# Binding a mixed hydrophobic and acidic surface

Nonpolar side chains gain from being buried, but carboxylates resist losing their water unless a polar partner replaces it. A binder must handle both at this site on a DUF6881 domain-containing protein from Naumannella halotolerans. All structures and binding effects here are computed estimates that only experiments could confirm.

Target: MAKANHYIRVRWIHEYEELPVELYSELDSQGWELRKVEVFAGGRSQAADAYGGAGDTRLGGEPVLPIDEIALDPQFKPEFVDRREFEDAWRCARRSVARWAS

Starting 83-residue minibinder: MPSLEEYLAEQFGLSPEEFRADIEEIRRRARSPRSRRRAAEALVRRLRRRVERDEAAYRRFRPYSSIVSRSSFVRMILAILDR

The two are predicted to dock like this:
């Protein structure tokens, strides 16, 4: 665990169309985001990595807190997910952008 | 459910009146989409610095800032300005 990446999914409870309703993060052992997917209402998603991102989606500029600390705020529902669930979200977000860009 | 303006003011620990004044200043001074984005970005930086100087406010804000990106705050401000 300390040497391996880990993956979280955060549901963000709100009804504002401008904000993501789910965020997936690939995190290093220090909590830094390596990859991120923001999922919006209606199913649109946008991905980001160290090289940039779709739309205004970008990696965070500070480490993500442990999920038990995130969960103290009831607007967030964080949980660990496995790599496969993250990669599925990542591929979906990248496929969507590539389809429109191509 | 609170308006987006009320929601965002609460996240930064501002009264509705304080935040409305900030929004109206942007409406008055920033006429183009590009200048509005720059003004929104500047406002987010200022409000984050304000929160970060108050230990109690910062401790409450830190879970938000680790998940809710600066771009999400800018999106909220731009959405408010489009009203």
């Amino acid at each position: 665990m300390a040497k391996a990446n880990h993956y979280i999914r955060v549901r963000w409870i709100h009804e504002y169309e401008e904000l993501p309703v789910e965020l997936y993060s690939e995190l290093d052992s220090q909590g830094w985001e390596l990859r991120k997917v923001e999922v919006f209402a209606g199913g649109r998603s946008q991905a980001a990595d160290a090289y940039g991102g779709a739309g205004d989606t970008r990696l965070g500029g500070e480490p993500v807190l442990p999920i038990d600390e995130i969960a103290l705020d009831p607007q967030f529902k964080p949980e660990f997910v496995d790599r496969r669930e993250f990669e599925d979200a990542w591929r979906c977000a990248r496929r969507s952008v590539a389809r429109w860009a191509s | 459910m609170p308006s987006l303006e009320e929601y965002l003011a609460e996240q930064f620990g501002l009264s509705p009146e304080e935040f409305r004044a900030d929004i109206e200043e942007i409406r008055r001074r920033a006429r183009s989409p590009r200048s509005r984005r720059r003004a929104a970005e500047a406002l987010v930086r200022r409000l984050r610095r304000r929160v970060e100087r108050d230990e109690a406010a910062y401790r409450r804000f830190r879970p938000y800032s680790s998940i809710v990106s600066r771009s999400s705050f800018v999106r909220m401000i731009l959405a408010i300005l489009d009203r």

The target's Val10, Trp12, Leu23, Ile70 and Phe76 form a hydrophobic patch, flanked by Glu18, Glu38, Asp56 and Glu62. Every swap is in the binder, and each variant is built on and compared with the best design so far, the current lead.

## The hydrophobic patch and its rim

The first variant combines V68Y and S71I. Binder Val68, in the loop between helices 4 and 5, rests on target Trp12 and Phe76, while Ser71 hydrogen-bonds to the target's Asp56 backbone. Predicted affinity falls sharply. No reliable bound arrangement emerges, so crowding by either larger side chain is only a guess.

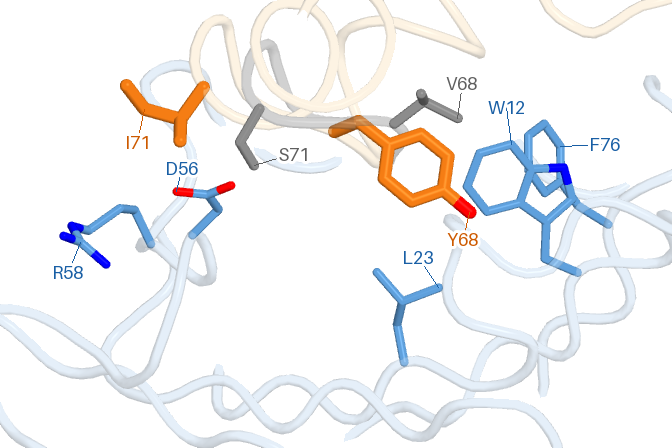
V68Y and S71I near target Trp12, Asp56 and Phe76, with old side chains gray, new ones orange and target residues blue. Dashes in these pictures mark polar contacts in a single prediction; some don't hold up in repeat predictions, and the text doesn't count them.

Q11M replaces a helix 1 glutamine that grazes target Gln75, and S71A removes the hydroxyl beside target Asp56. Predicted affinity hardly moves, and the starting design stays the lead. Met11 reaches target Trp12, and Ala71 meets target Arg58. The serine's hydrogen bond seems dispensable, unless new packing offsets its loss.

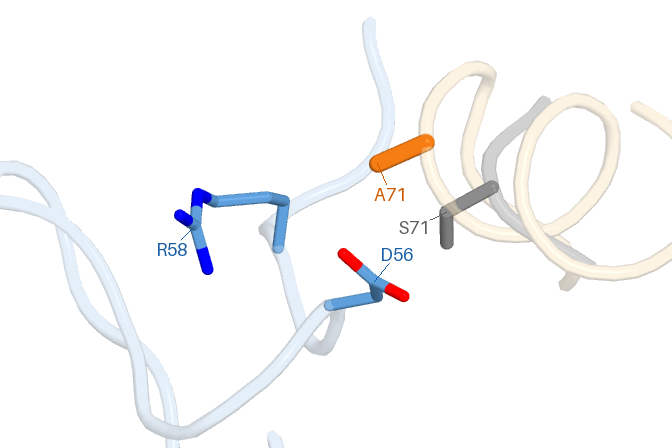
S71A beside target Asp56 and Arg58.

Next come Y7M and I67F. Binder Tyr7 lies against target Tyr16 and hydrogen-bonds to Gln75; Ile67 sits among the target's Val10, Leu23, Ile70 and Phe76. This variant is expected to be a weaker binder. Phe67 keeps those neighbors and adds a backbone hydrogen bond to target Lys36, but Met7 cannot replace the bond to Gln75. That loss or the ring's bulk could be responsible.

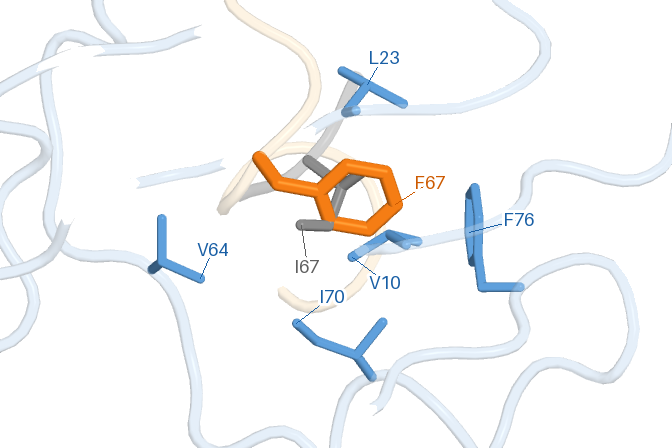
I67F among target Val10, Leu23, Ile70 and Phe76.

I67Y puts a different ring in that pocket, while Y64Q removes one that covers target Gln75 and Phe76. The pair is less likely to bind, by the model. Tyr67 retains the pocket contacts, and Gln64 trades its packing for a hydrogen bond to target Asp73, probably a poor exchange beside a hydrophobic patch.

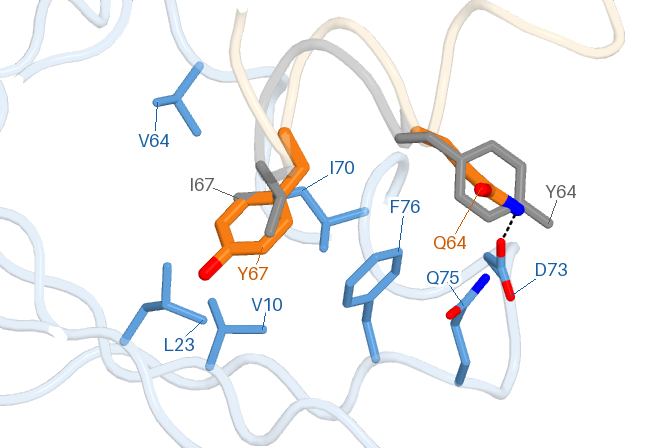
I67Y and Y64Q near target Leu23, Ile70, Asp73 and Phe76.

Y7V shortens the residue against target Tyr16 and Gln75, and S65E replaces a serine hydrogen-bonded to target Glu62. Predicted affinity falls. Val7 touches only Tyr16, and Glu65 brings negative charge close to Glu62, so lost hydrogen bonding and repulsion may both contribute.

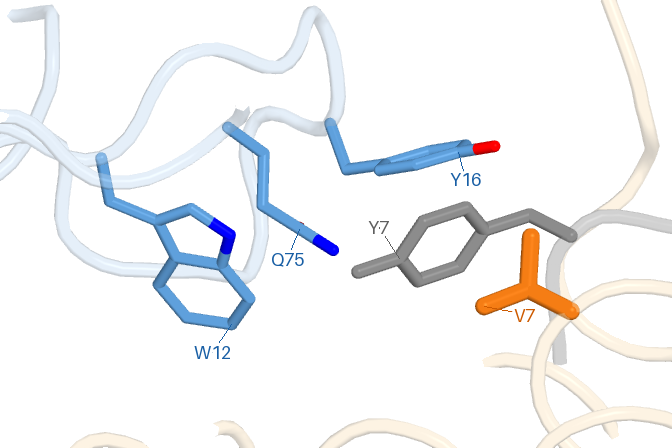
Y7V beside target Trp12, Tyr16 and Gln75.

S66Y enlarges a residue touching target Val64, and V68I lengthens the valine on target Trp12 and Phe76. The variant is predicted to bind more weakly. Tyr66 finds no new partner, while Ile68 leaves Phe76 and only brushes Trp12. Even one extra carbon may disturb this fit, though the tyrosine could also be at fault.

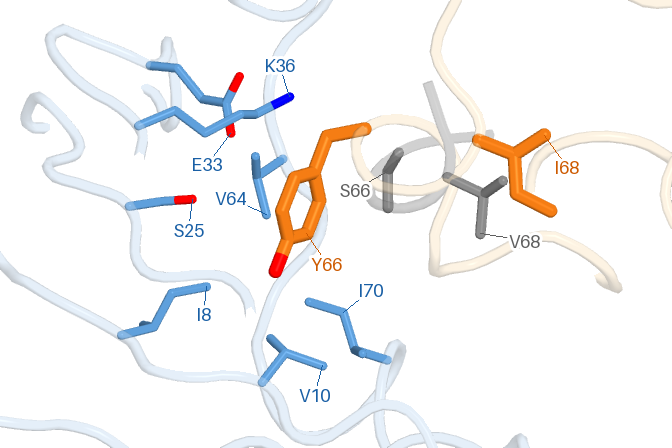
S66Y and V68I near target Val10, Lys36, Val64 and Ile70.

## The acidic flank and the aromatic edge

L4G strips away a side chain lying on target Tyr16. Alongside it, R75Y replaces a helix 5 arginine that rests on target Phe40 and forms salt bridges with Glu38 and Asp56. A weaker binder is expected. Gly4 scarcely reaches Tyr16, and binder Pro2 loses its backbone hydrogen bond there. Tyr75 contacts target Glu18 and Leu19 and hydrogen-bonds to Asp56, but a neutral ring probably serves these acids less well.

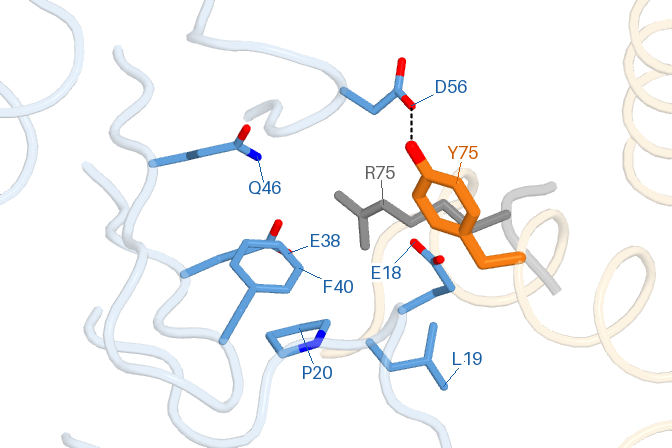
R75Y among target Glu18, Leu19, Glu38 and Asp56.

P2K changes the residue whose backbone bonds to target Tyr16, and Y64F removes the hydroxyl from the ring on target Gln75 and Phe76. Predicted affinity rises, and both swaps enter the current lead. Lys2 keeps the backbone bond, Phe64 additionally reaches target Trp12, and binder Pro63 meets target Ile70. A purely nonpolar ring may settle better here, although the lysine's charge could also help.

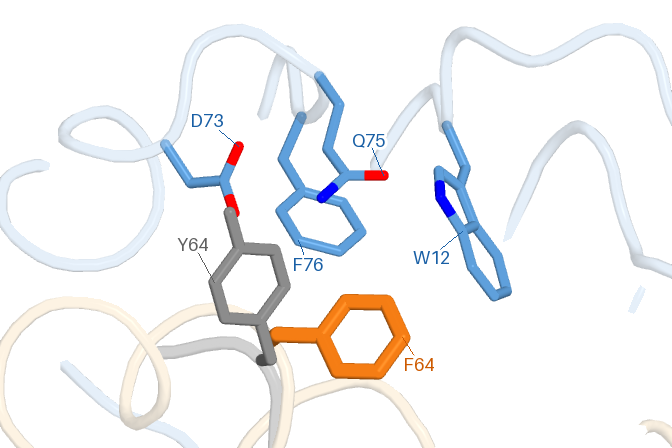
Y64F beside target Trp12, Asp73, Gln75 and Phe76.

Y58K alters a helix 4 position with no lasting target contact, while I67V trims the isoleucine in the hydrophobic pocket. Predicted binding is essentially unchanged, and neither swap is kept. Lys58 stays clear of the target and Val67 retains the same neighbors, suggesting that valine is large enough.

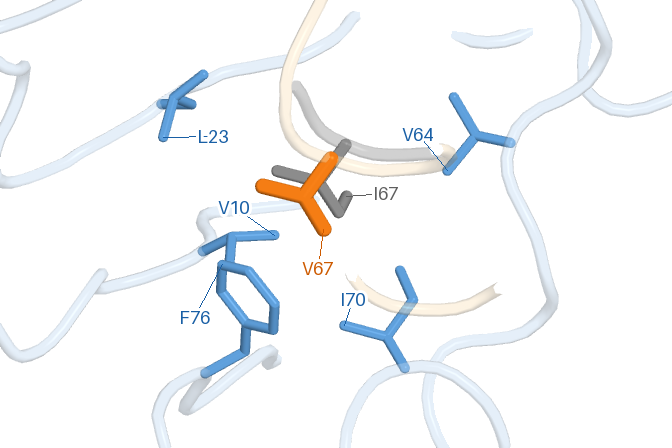
I67V among target Val10, Leu23, Ile70 and Phe76.

R62K replaces an arginine lying on target Leu65. R75E reverses the charge of one that now engages target Glu38, Phe40 and the Glu18 backbone. By the model, this variant is less likely to bind. Lys62 preserves its packing, whereas Glu75 loses the salt bridge and sits near target Asp56, making repulsion the likelier cause.

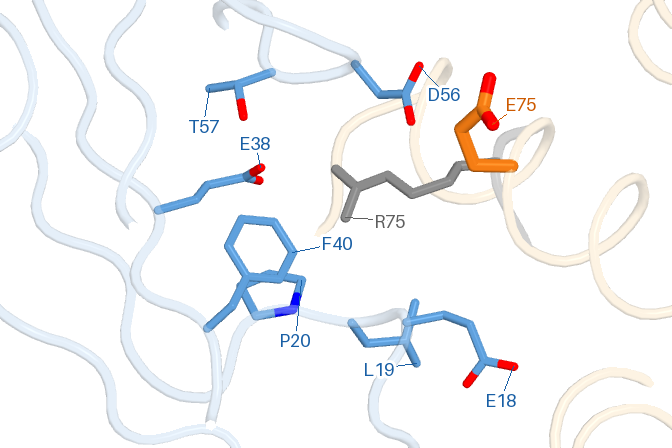
R75E near target Glu18, Glu38, Phe40 and Asp56.

## Around the turn between helices 4 and 5

S66R and S72K replace two serines, the first touching target Val64 and Leu65, the second hydrogen-bonded to target Glu38. The result is predicted to bind more tightly and becomes the current lead. Arg66 forms a salt bridge with target Glu62 and a hydrogen bond to the target's Pro63 backbone. Lys72 lays its carbon chain along target Leu19 and Pro20 and pairs its charge with Glu38 and Asp56. Both suit an acidic surface, and this variant cannot apportion the credit.

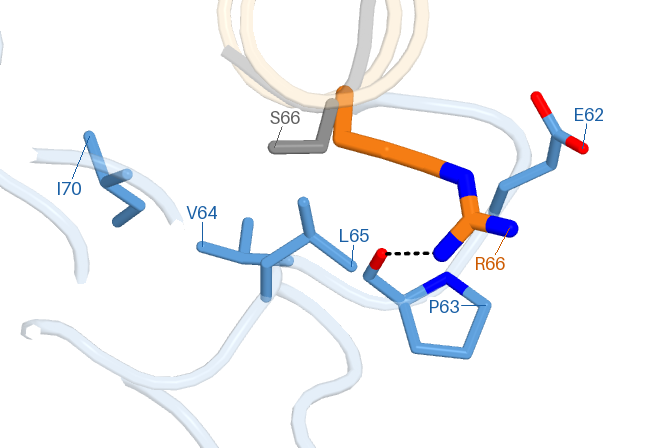
S66R beside target Glu62, Pro63, Val64 and Leu65.

F64N removes the ring on target Trp12, Gln75 and Phe76, and S71Y enlarges the serine bonded to the target's Asp56 backbone. Predicted affinity falls steeply. Asn64 makes only glancing contact with Phe76, and Tyr71 lies against target Arg58 without the hydrogen bond. Since the alanine variant tolerated losing that bond, lost aromatic packing or added bulk seems the better explanation.

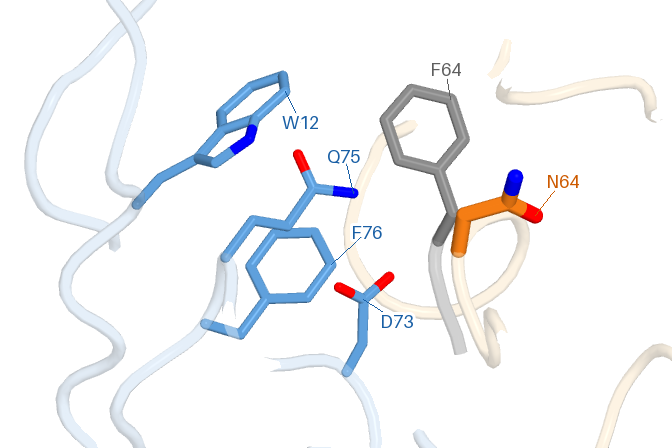
F64N near target Trp12, Gln75 and Phe76.

R66V removes the arginine paired with target Glu62, while S69D charges a loop serine loosely neighboring target Lys36, Asp56, Arg58 and Leu59. This is expected to be a much weaker binder. Val66 keeps its packing but no polar bonds. Asp69 gains a salt bridge to Lys36, yet binder Phe64 loses target Trp12. The cost of dehydrating a carboxylate near Asp56 may outweigh the new pairing, though the valine may share the blame.

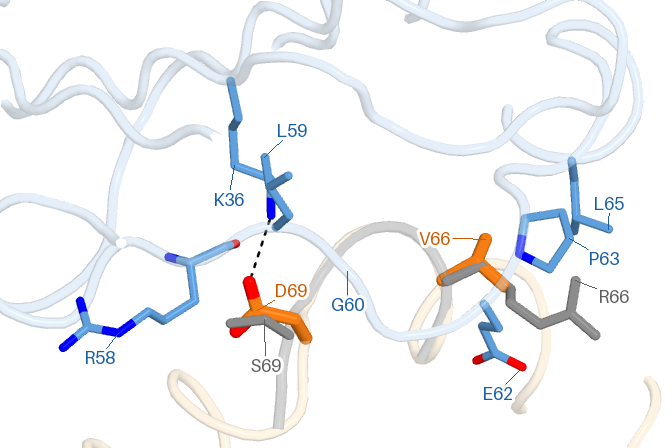
R66V and S69D near target Lys36, Arg58, Glu62 and Leu65.

R66S also gives up the arginine's link to target Glu62, and I67V shortens the residue on target Leu23, Ile70 and Phe76. Predicted affinity rises, so both swaps carry forward. Val67 holds the same contacts, Ser66 hydrogen-bonds to the target's Leu65 backbone, and binder Ser65 bonds to Glu62. Small residues may let this turn seat more closely. Evidently the arginine is not required, which points indirectly to Lys72 as the source of the earlier gain.

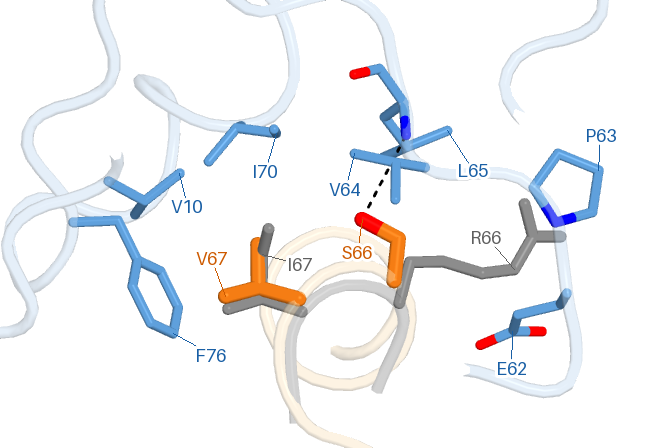
I67V and R66S beside target Glu62, Leu65, Ile70 and Phe76.

## The periphery

E5G and R50H, in helices 1 and 3, change residues that make no sustained contact with the target. The variant is about as likely to bind, by the model, and the lead stands. Neither replacement engages the target, which probably explains the indifference.

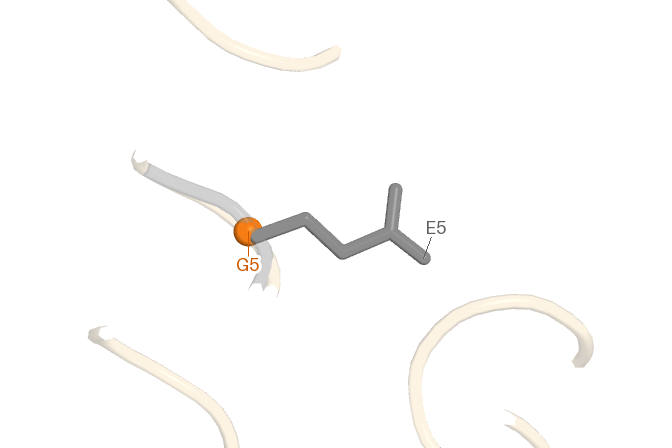
E5G, with no target residue near enough to be drawn.

E55P alters a helix 4 residue away from the interface, and A79I enlarges one touching target Glu18. Predicted affinity holds level, and the swaps are set aside. Pro55 finds no partner, and Ile79 still meets only Glu18, which presumably offers little nonpolar surface to bury.

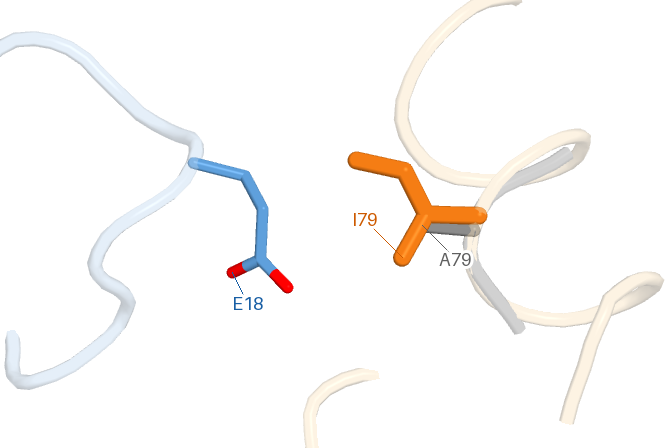
A79I beside target Glu18.

## The aromatic residues and the acidic pair

Y7R replaces a tyrosine that now hydrogen-bonds to target Trp12 and Gln75 and lies against Tyr16; M76R replaces a methionine on target Leu19. The variant is predicted to bind far more weakly. Arg76 stays on Leu19 without gaining a salt bridge, Arg7 merely skims Tyr16, and binder Gln11 loses its bond to Gln75. Positive charge apparently cannot substitute for a well-placed aromatic ring.

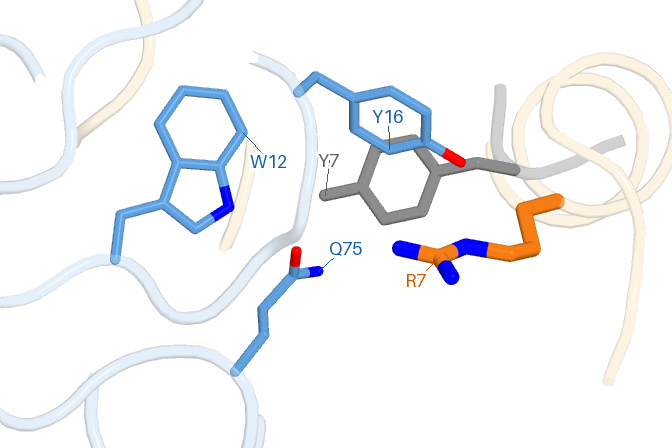
Y7R near target Trp12, Tyr16 and Gln75.

P63L changes a proline nestled against target Leu65, Ile70 and Asp73, and V68Y again replaces the valine on target Trp12 and Phe76. A much weaker binder is expected. Leu63 keeps only Leu65, Tyr68 keeps only Trp12, and binder Tyr7 loses its bond to Trp12. Larger side chains may be propping the surfaces apart. Every enlargement at position 68 has accompanied a predicted loss, though none is tested alone.

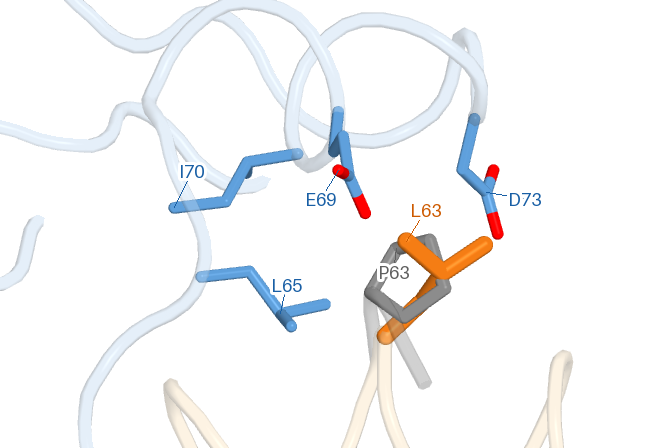
P63L beside target Leu65, Ile70 and Asp73.

L4I reshapes the leucine on target Tyr16, and K72Y replaces the lysine paired with target Glu38 and Asp56. Predicted affinity falls a long way. Ile4 keeps its contact, while Tyr72 touches target Pro20 and hydrogen-bonds to Glu38 but forfeits the salt bridges. The missing charge is the likelier cause.

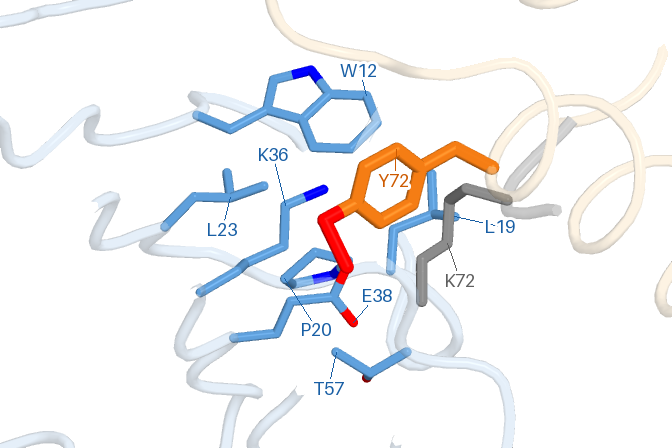
K72Y among target Leu19, Pro20, Lys36 and Glu38.

## What this target wants

The best design carries P2K, Y64F, I67V and S72K, with Ser66 restored, and is predicted to bind far more tightly than the start.

Final sequence: MKSLEEYLAEQFGLSPEEFRADIEEIRRRARSPRSRRRAAEALVRRLRRRVERDEAAYRRFRPFSSVVSRSKFVRMILAILDR

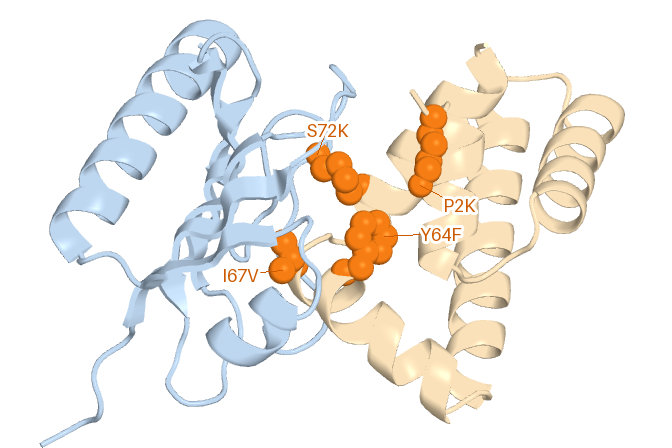
The final complex, with the target pale blue, the binder pale orange and side chains that differ from the start as orange spheres.

The predictions favor a closely fitted nonpolar center: binder Pro63, Phe64, Val67 and Val68 over the target's Trp12, Leu23, Leu65, Ile70 and Phe76. Beside it, they favor binder Tyr7, which both packs and hydrogen-bonds among target Trp12, Tyr16 and Gln75. Long, positively charged side chains suit binder positions 72 and 75, facing target Glu38 and Asp56, and small ones suit 65, 66 and 71.

The predictions disfavor extra bulk at binder positions 63, 67, 68 and 71, small polar replacements for the ring at 64, and acids at 65, 69 or 75. Because the swaps come in pairs, each of these preferences remains an inference.